The target was the retrovirus-related Pol polyprotein from transposon RE1 of Vitis, or possibly one domain of it.

Target sequence: MMQLRLDFQTTKKGSLSMMDYILKLKTLVDNLAAIGEPVTNRDHILQLLGGLGADYNSMVASLTTREDEVSLHSVHTILLTHEQCLSLQNSAAEDHIIFANLTGTSYHLNNKR

Starting minibinder sequence: SPYERTVLVSMQPLKILFSKLNGGNGEAEEALLAIVDKIADSYEKIEGAEAAEEFKSLAEEALAQ

Backbone model:
């Protein structure tokens, strides 16, 4: 189905929760697989990251340089955890947290040194 | 395992951010576990109860370190 492939390629997180966004893409990937057009984990991860908003830019940059070793399972954990960090940051008005597990770098908790 | 490491490392920013917000008191652990439960609830809907239990077990272990 050409429409399923287009839907997969154009899906954005937008105002969806991270959970709902992940589920929407998973459903599209599952439906594509069911019609004999499976999506690779790499393309699945790239679409997940490509549909995220500006709050995720530094995390996305880290993930796109390391996609060859990152499982979808790990990406889900990283995205869901980061959403909680952003929620805490919005409440506390603190700087963003950088994911260390994908880059091997320490996180930046830039709270007015 | 790579996933276990991912969970371990993912919990560190949460620990540090929460410690900073709560002044490093012991109640931070209880609040962190509540956040882990929220993530596990999302995980259950995405990948099922078995994956959610795996995440929760690893996250709780990571927070205990």
């Amino acid at each position: 189905m050409m429409q399923l492939r287009l839907d997969f390629q154009t899906t954005k997180k937008g105002s969806l929760s991270m959970m709902d966004y992940i589920l929407k893409l998973k459903t599209l990937v599952d439906n594509l697989a069911a019609i004999g057009e499976p999506v690779t984990n790499r393309d699945h991860i790239l679409q997940l990251l490509g549909g995220l908003g500006a709050d995720y830019n530094s995390m996305v940059a880290s993930l796109t340089t390391r996609e060859d070793e990152v499982s979808l399972h790990s990406v889900h954990t990283i995205l869901l955890t980061h959403e909680q960090c952003l929620s805490l940051q919005n409440s506390a008005a603190e700087d963003h947290i950088i994911f260390a597990n994908l880059t091997g770098t320490s996180y930046h908790l830039n709270n007015k040194r | 395992s790579p996933y276990e490491r991912t969970v371990l490392v993912s919990m560190q920013p949460l620990k540090i951010l929460f410690s900073k917000l709560n002044g490093g008191n012991g109640e931070a652990e209880e609040a962190l576990l509540a956040i882990v439960d929220k993530i596990a609830d999302s995980y259950e809907k995405i990948e099922g109860a078995e994956a959610a239990e795996e995440f929760k077990s690893l996250a709780e272990e990571a927070l205990a370190q």

All structures and effects on binding described here came from computation, and none was measured.

Round 1 introduced L17Q and E47F into the binder and scored below the starting design, which remained the reference. On helix 1, Leu17 had packed against target Leu88 and Gln89, whereas the more polar glutamine reached only Gln89. On helix 2, Glu47 had hydrogen-bonded to target His73 and His76. Phenylalanine lay against target Lys26 and His76 but could not make those bonds. Either loss could have been responsible.

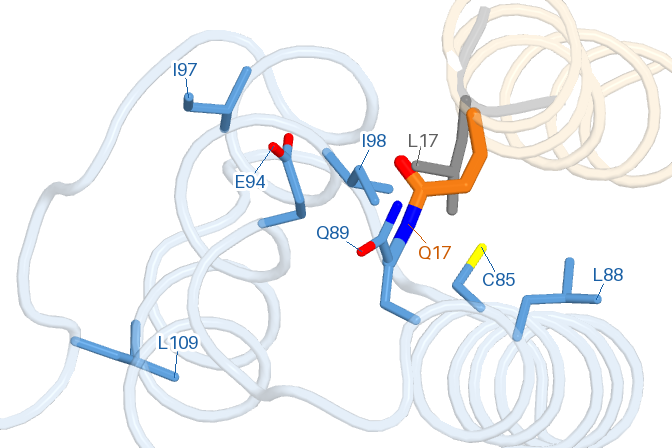
L17Q near target Cys85, Leu88 and Gln89, with the old side chain in gray, the new one in orange and target residues in blue. Throughout, dashed lines are the polar contacts of just the one model drawn; the discussion ignores those that don't recur across predictions.

In round 2, L21M with K38L was predicted to weaken binding greatly. Leu21 on helix 1 had rested on target Leu88 and Ala92, while Lys38 on helix 2 only grazed target Gln84. The variant could not be placed reliably on the target, so its contacts offered no explanation.

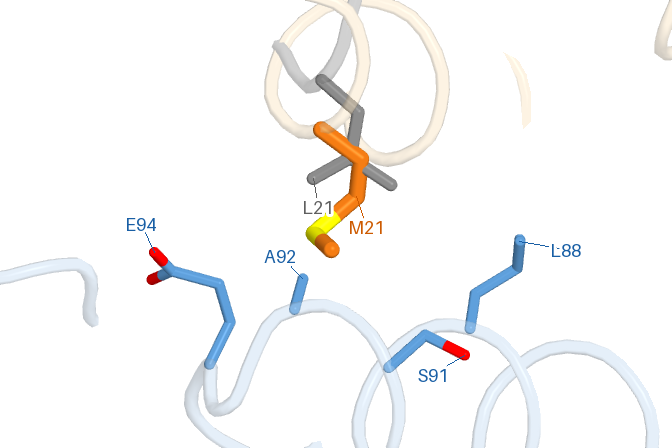
L21M, overlaid on the reference pose, beside target Leu88 and Ala92.

Round 3 combined K20R with E47P, and the modelled interaction became far weaker. No dependable binding mode emerged. The change at position 20 kept the charge of a helix 1 residue that had no stable target contact. Proline was the likelier cause, since it removed the carboxylate that had bonded to target His73 and His76 and tends to disrupt helices.

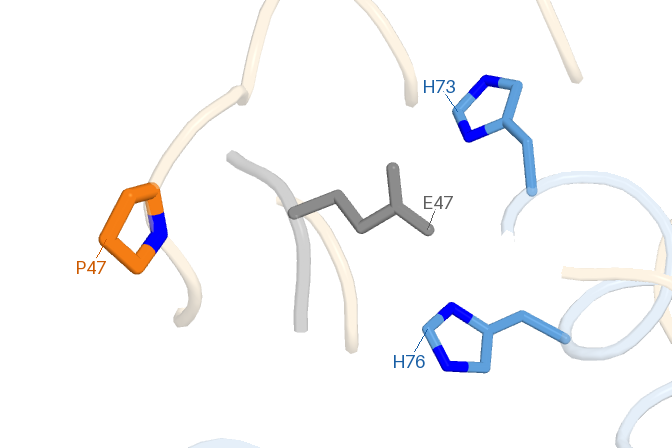
E47P, overlaid on the reference pose, with target His73 and His76.

The I46N and E47V mutations of round 4 also scored far below the reference, leaving the binder's position uncertain. Ile46 on helix 2 had occupied a hydrophobic patch formed by target Met19, Ile22, Leu23 and Leu80, a poor setting for polar asparagine. Valine at the next position could not hydrogen-bond to the target histidines. The two effects could not be separated.

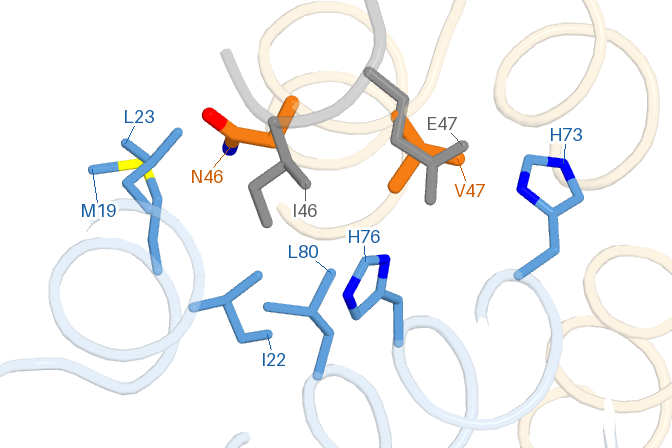
I46N and E47V, overlaid on the reference pose, with target Met19, Ile22, Leu23, His73, His76 and Leu80.

Round 5 tested I16Y and K20A, which left predicted binding essentially unchanged, and neither was kept. These helix 1 positions had no persistent contact with the target before or after mutation, which probably explained their tolerance of very different side chains.

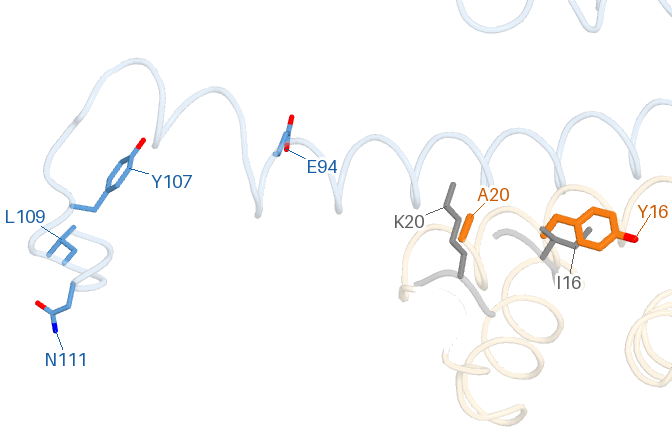
I16Y and K20A with target Glu94, Tyr107, Leu109 and Asn111.

In round 6, P13L and L17T were predicted to strengthen binding, and both were carried forward in a new reference. Pro13 had brushed target Cys85, and the leucine replacing it made no lasting contact. The smaller Thr17 packed against target Cys85 instead of Leu88 and Gln89. Binder Ile35 gained contact with target Leu88, while Leu14 and Tyr43 lost some packing. These shifts did not clearly account for the gain. Removing a proline may have steadied helix 1, but neither mutation was tested alone.

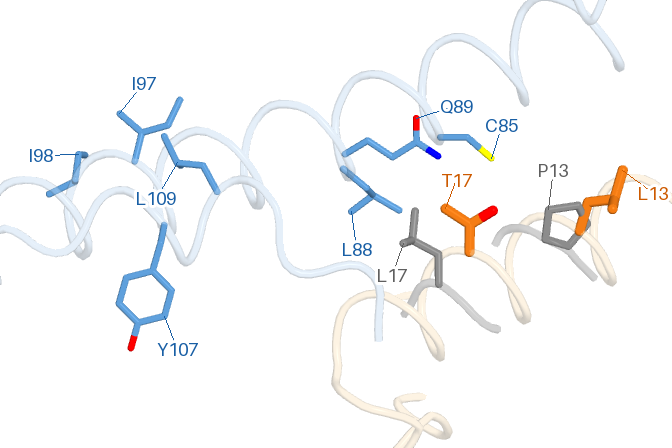
P13L and L17T with target Cys85, Leu88 and Gln89.

Round 7 paired Y3R with I46L and was predicted to destabilize the complex severely. Tyr3, at the start of helix 1, had packed against target His73 and Ser74 and hydrogen-bonded to Thr77. Arginine only skimmed His73 and Ser74. Leu46 retained target Met19 and Ile22 but lost Leu23 and Leu80. A new salt bridge from binder Arg5 to target Asp68 evidently did not compensate for the poorer fit at both sites.

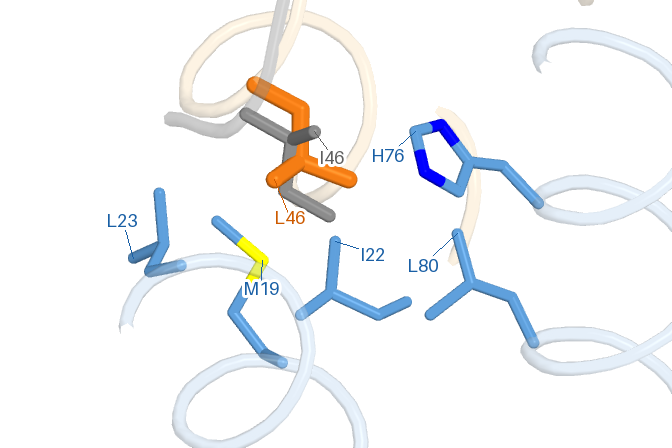
I46L with target Met19, Ile22, Leu23 and Leu80.

With S10Q and I39L in round 8, the modelled interaction got weaker. Ser10 on helix 1 had touched target Thr81, and the longer glutamine also reached Thr77 and Ile78. On helix 2, Leu39 met target Leu80 and Gln84, just as isoleucine had. The contacts did not explain the decline, although the different branching of leucine may have fitted less well.

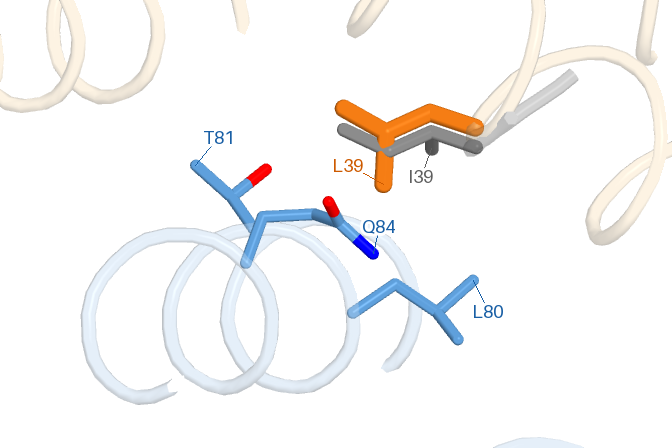
I39L with target Leu80, Thr81 and Gln84.

The T6Y and L21M variant of round 9 scored level with the reference and was not adopted. Tyr6 on helix 1 kept the threonine's contacts with target Ser74 and Ile78 and extended to Val70. Met21 kept target Leu88 and Gln89 but lost Ala92. Methionine was thus tolerated here, which cast suspicion on K38L in round 2, although the backgrounds differed.

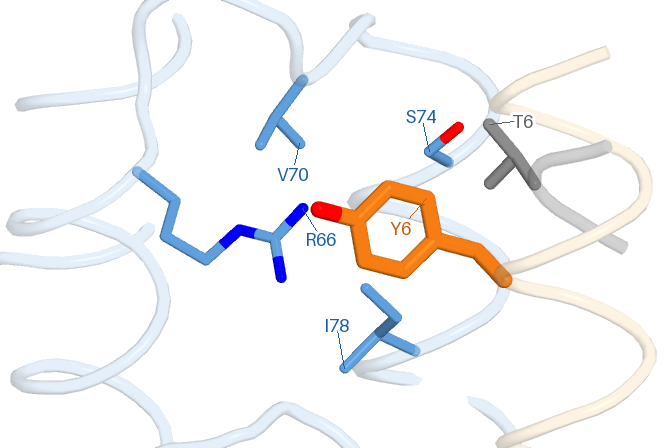
T6Y with target Val70, Ser74 and Ile78.

Round 10 brought in L14I and S42A, which together were predicted to weaken binding. Leu14 on helix 1 had lightly touched target Thr81, Cys85 and Leu88, whereas isoleucine settled on Thr81 alone. Ala42 on helix 2 contacted target Met19 and Leu80, as serine had. Binder Ile46 lost its contact with Leu80, so looser packing on the hydrophobic patch may have contributed.

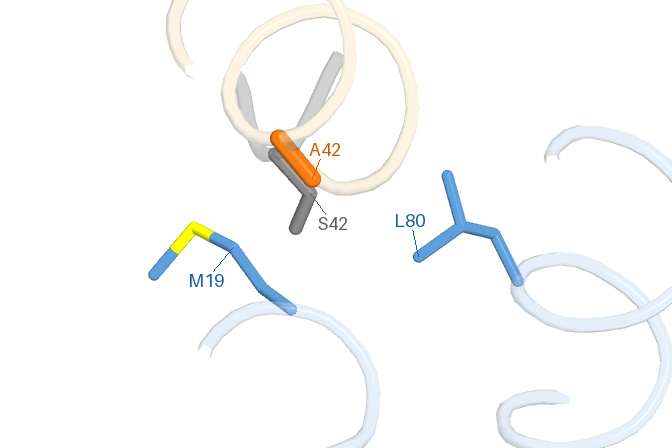
S42A with target Met19 and Leu80.

In round 11, S10R and L21V made no appreciable difference to predicted binding, and the reference stood. Arg10 kept the packing on target Thr81, hydrogen-bonded to it and reached Ile78. The shorter Val21 still covered target Leu88 and Ala92 but no longer met Gln89. Both substitutions appeared acceptable, though a gain from one could have masked a loss from the other.

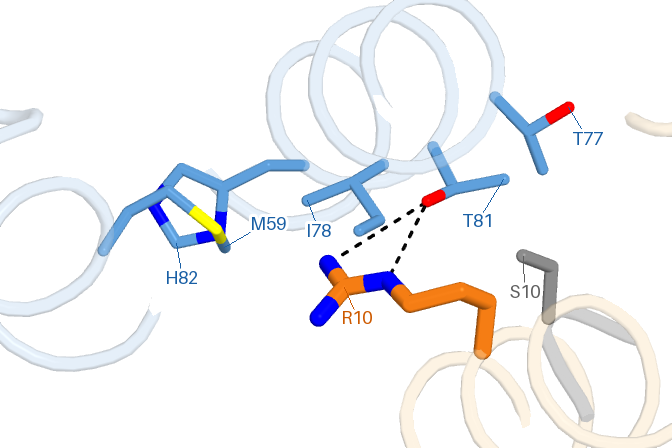
S10R with target Thr77, Ile78 and Thr81.

Round 12, with T17Y and F55H, scored below the reference. Tyr17 spread beyond the threonine's contact with target Cys85 onto Leu88 and Gln89. On helix 3, His55 hydrogen-bonded to target Thr77 where phenylalanine had packed against it. Binder Tyr3 and Tyr43 both lost their hydrogen bonds to the Thr77 side chain, suggesting that histidine had disturbed a favorable arrangement around that hydroxyl.

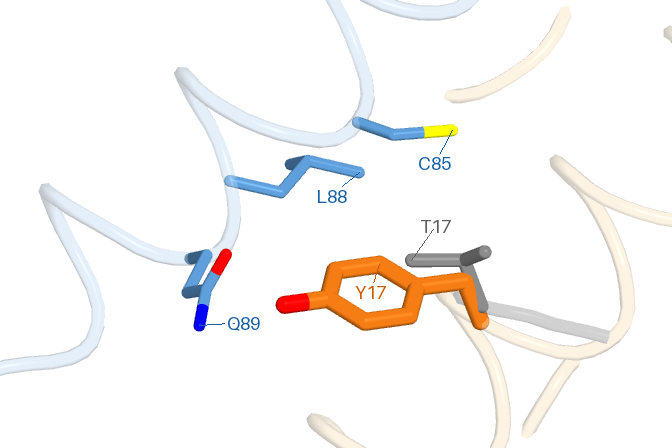
T17Y with target Cys85, Leu88 and Gln89.

The T17S and I39L mutations of round 13 were predicted to destabilize the complex. Ser17 retained target Cys85 and added a hydrogen bond to Gln89, while Leu39 again preserved the contacts with target Leu80 and Gln84. No lost contact explained the result. Both variants carrying I39L had declined, however, which pointed tentatively to a preference for isoleucine.

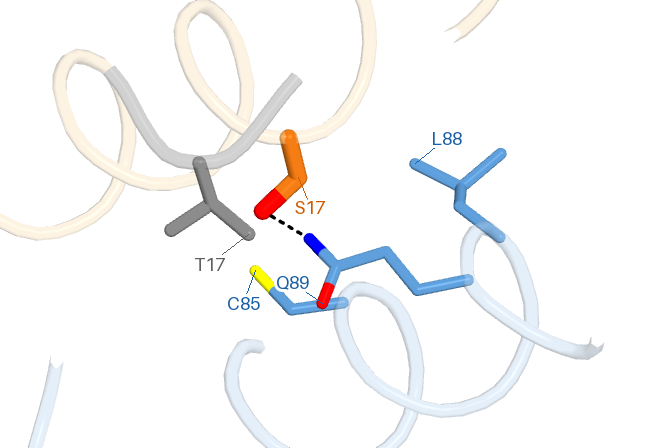
T17S with target Cys85, Leu88 and Gln89.

Round 14 joined T17Q to I46L, and the modelled interaction became much weaker. Gln17 touched target Cys85 as threonine had. Leu46 kept target Met19, Ile22 and Leu23 but again missed Leu80, and neighboring binder Glu47 stopped packing against target His73. Together with round 7, this suggested that position 46 depended on the shape of isoleucine as well as its hydrophobicity.

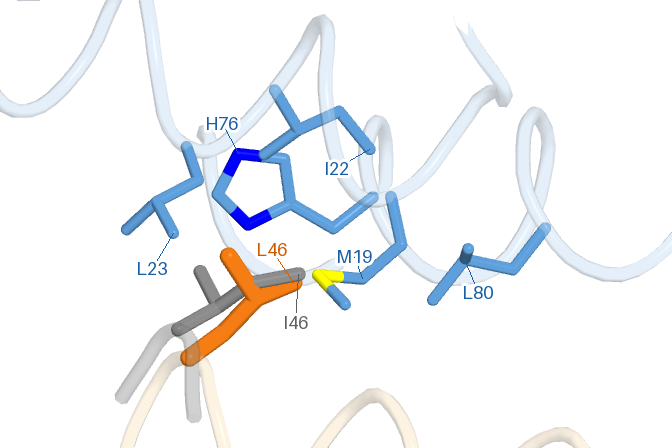
I46L with target Met19, Ile22, Leu23, His76 and Leu80.

In round 15, M11F with L21Q scored far below the reference. Position 11 on helix 1 made only glancing contact with target Thr81 as either residue. Gln21 stayed against target Leu88 and Gln89 but lost Ala92. Because Met21 had lost Ala92 without an overall penalty, a polar amide beside Leu88 was the more plausible problem. On helix 2, Ile35 and Ile46 also lost contact with target Leu88 and Leu80, respectively.

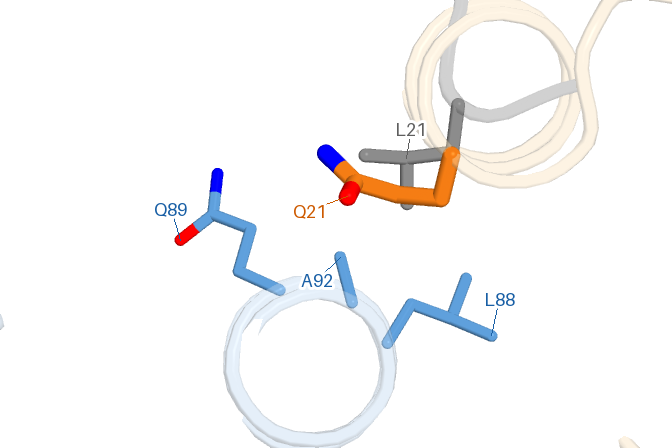
L21Q with target Leu88, Gln89 and Ala92.

Round 16 applied S10F and L21I, which were predicted to weaken binding. Phe10 added target Ile78 to the existing Thr81 contact, and Ile21 preserved the packing on target Leu88, Gln89 and Ala92. The contacts left the decline unexplained. Size alone at position 10 was an unlikely cause, since arginine had been tolerated, but a rigid ring may have been harder to accommodate.

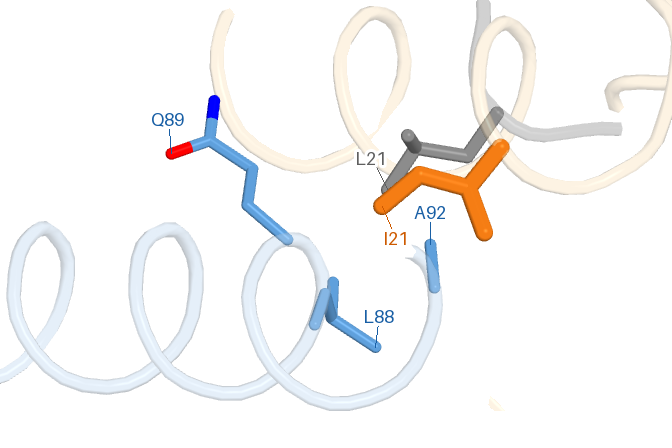
L21I with target Leu88, Gln89 and Ala92.

With L21V and S42F in round 17, the modelled interaction got stronger, and both mutations were retained. Val21 packed against target Leu88 and Gln89, giving up Ala92. Phe42 kept the serine's contacts with target Met19 and Leu80 and also reached Ile22, placing an aromatic ring on the hydrophobic patch. Binder Tyr3 gained a hydrogen bond to target His73, while Ile39, Tyr43 and Lys45 each lost some packing. The neutral result with L21V in round 11 made Phe42 the likelier source of the gain, although it was never tested alone.

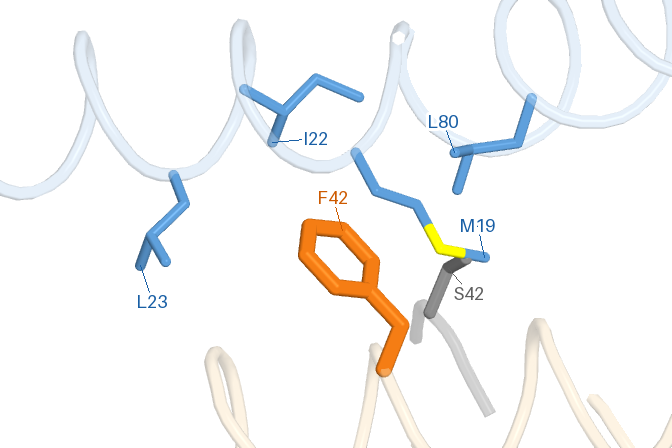
S42F with target Met19, Ile22, Leu23 and Leu80.

This variant, carrying P13L, L17T, L21V and S42F, was the best overall. It scored far above the starting design and had a confidently predicted interface.

Final sequence: SPYERTVLVSMQLLKITFSKVNGGNGEAEEALLAIVDKIADFYEKIEGAEAAEEFKSLAEEALAQ

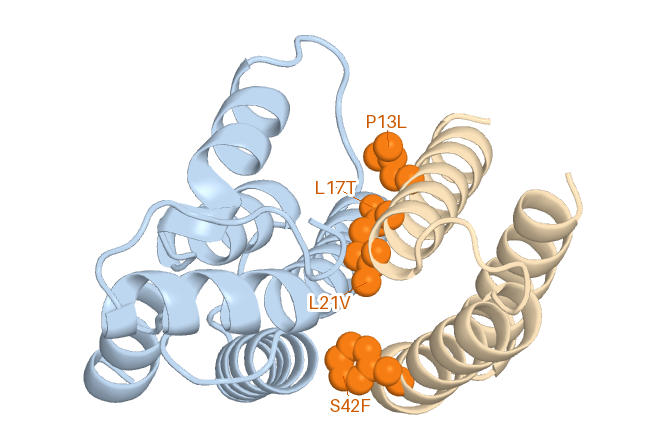
The final complex, with the target in pale blue, the binder in pale orange and side chains differing from the start as orange spheres.

Overall, the predictions favored hydrophobic cover of target Met19, Ile22 and Leu80, supplied in the final model by binder Phe42, with Ile39 also on Leu80. Isoleucine was preferred at position 46, although it finally lay against target Lys26. Around target His73 and Thr77, the predictions favored aromatic packing and hydrogen bonds from binder Tyr3 and Tyr43, supported by Phe55 on Thr77 and the Glu47 carboxylate on His73. Along target Cys85, Leu88 and Gln89, they favored a compact threonine at binder position 17, phenylalanine at 18 and a nonpolar residue such as valine at 21, with a proline-free helix 1 behind them. Binder positions 6, 10, 16 and 20 accepted some variation.

The changes to avoid, all inferred from paired mutations, were replacing binder Tyr3, Ile46, Glu47 or Phe55, and introducing leucine at 39 or glutamine at 17 or 21. Additional contacts were often insufficient to improve predicted binding, and preserving the hydrophobic fit and the hydrogen bonds around target His73 and Thr77 appeared to matter more.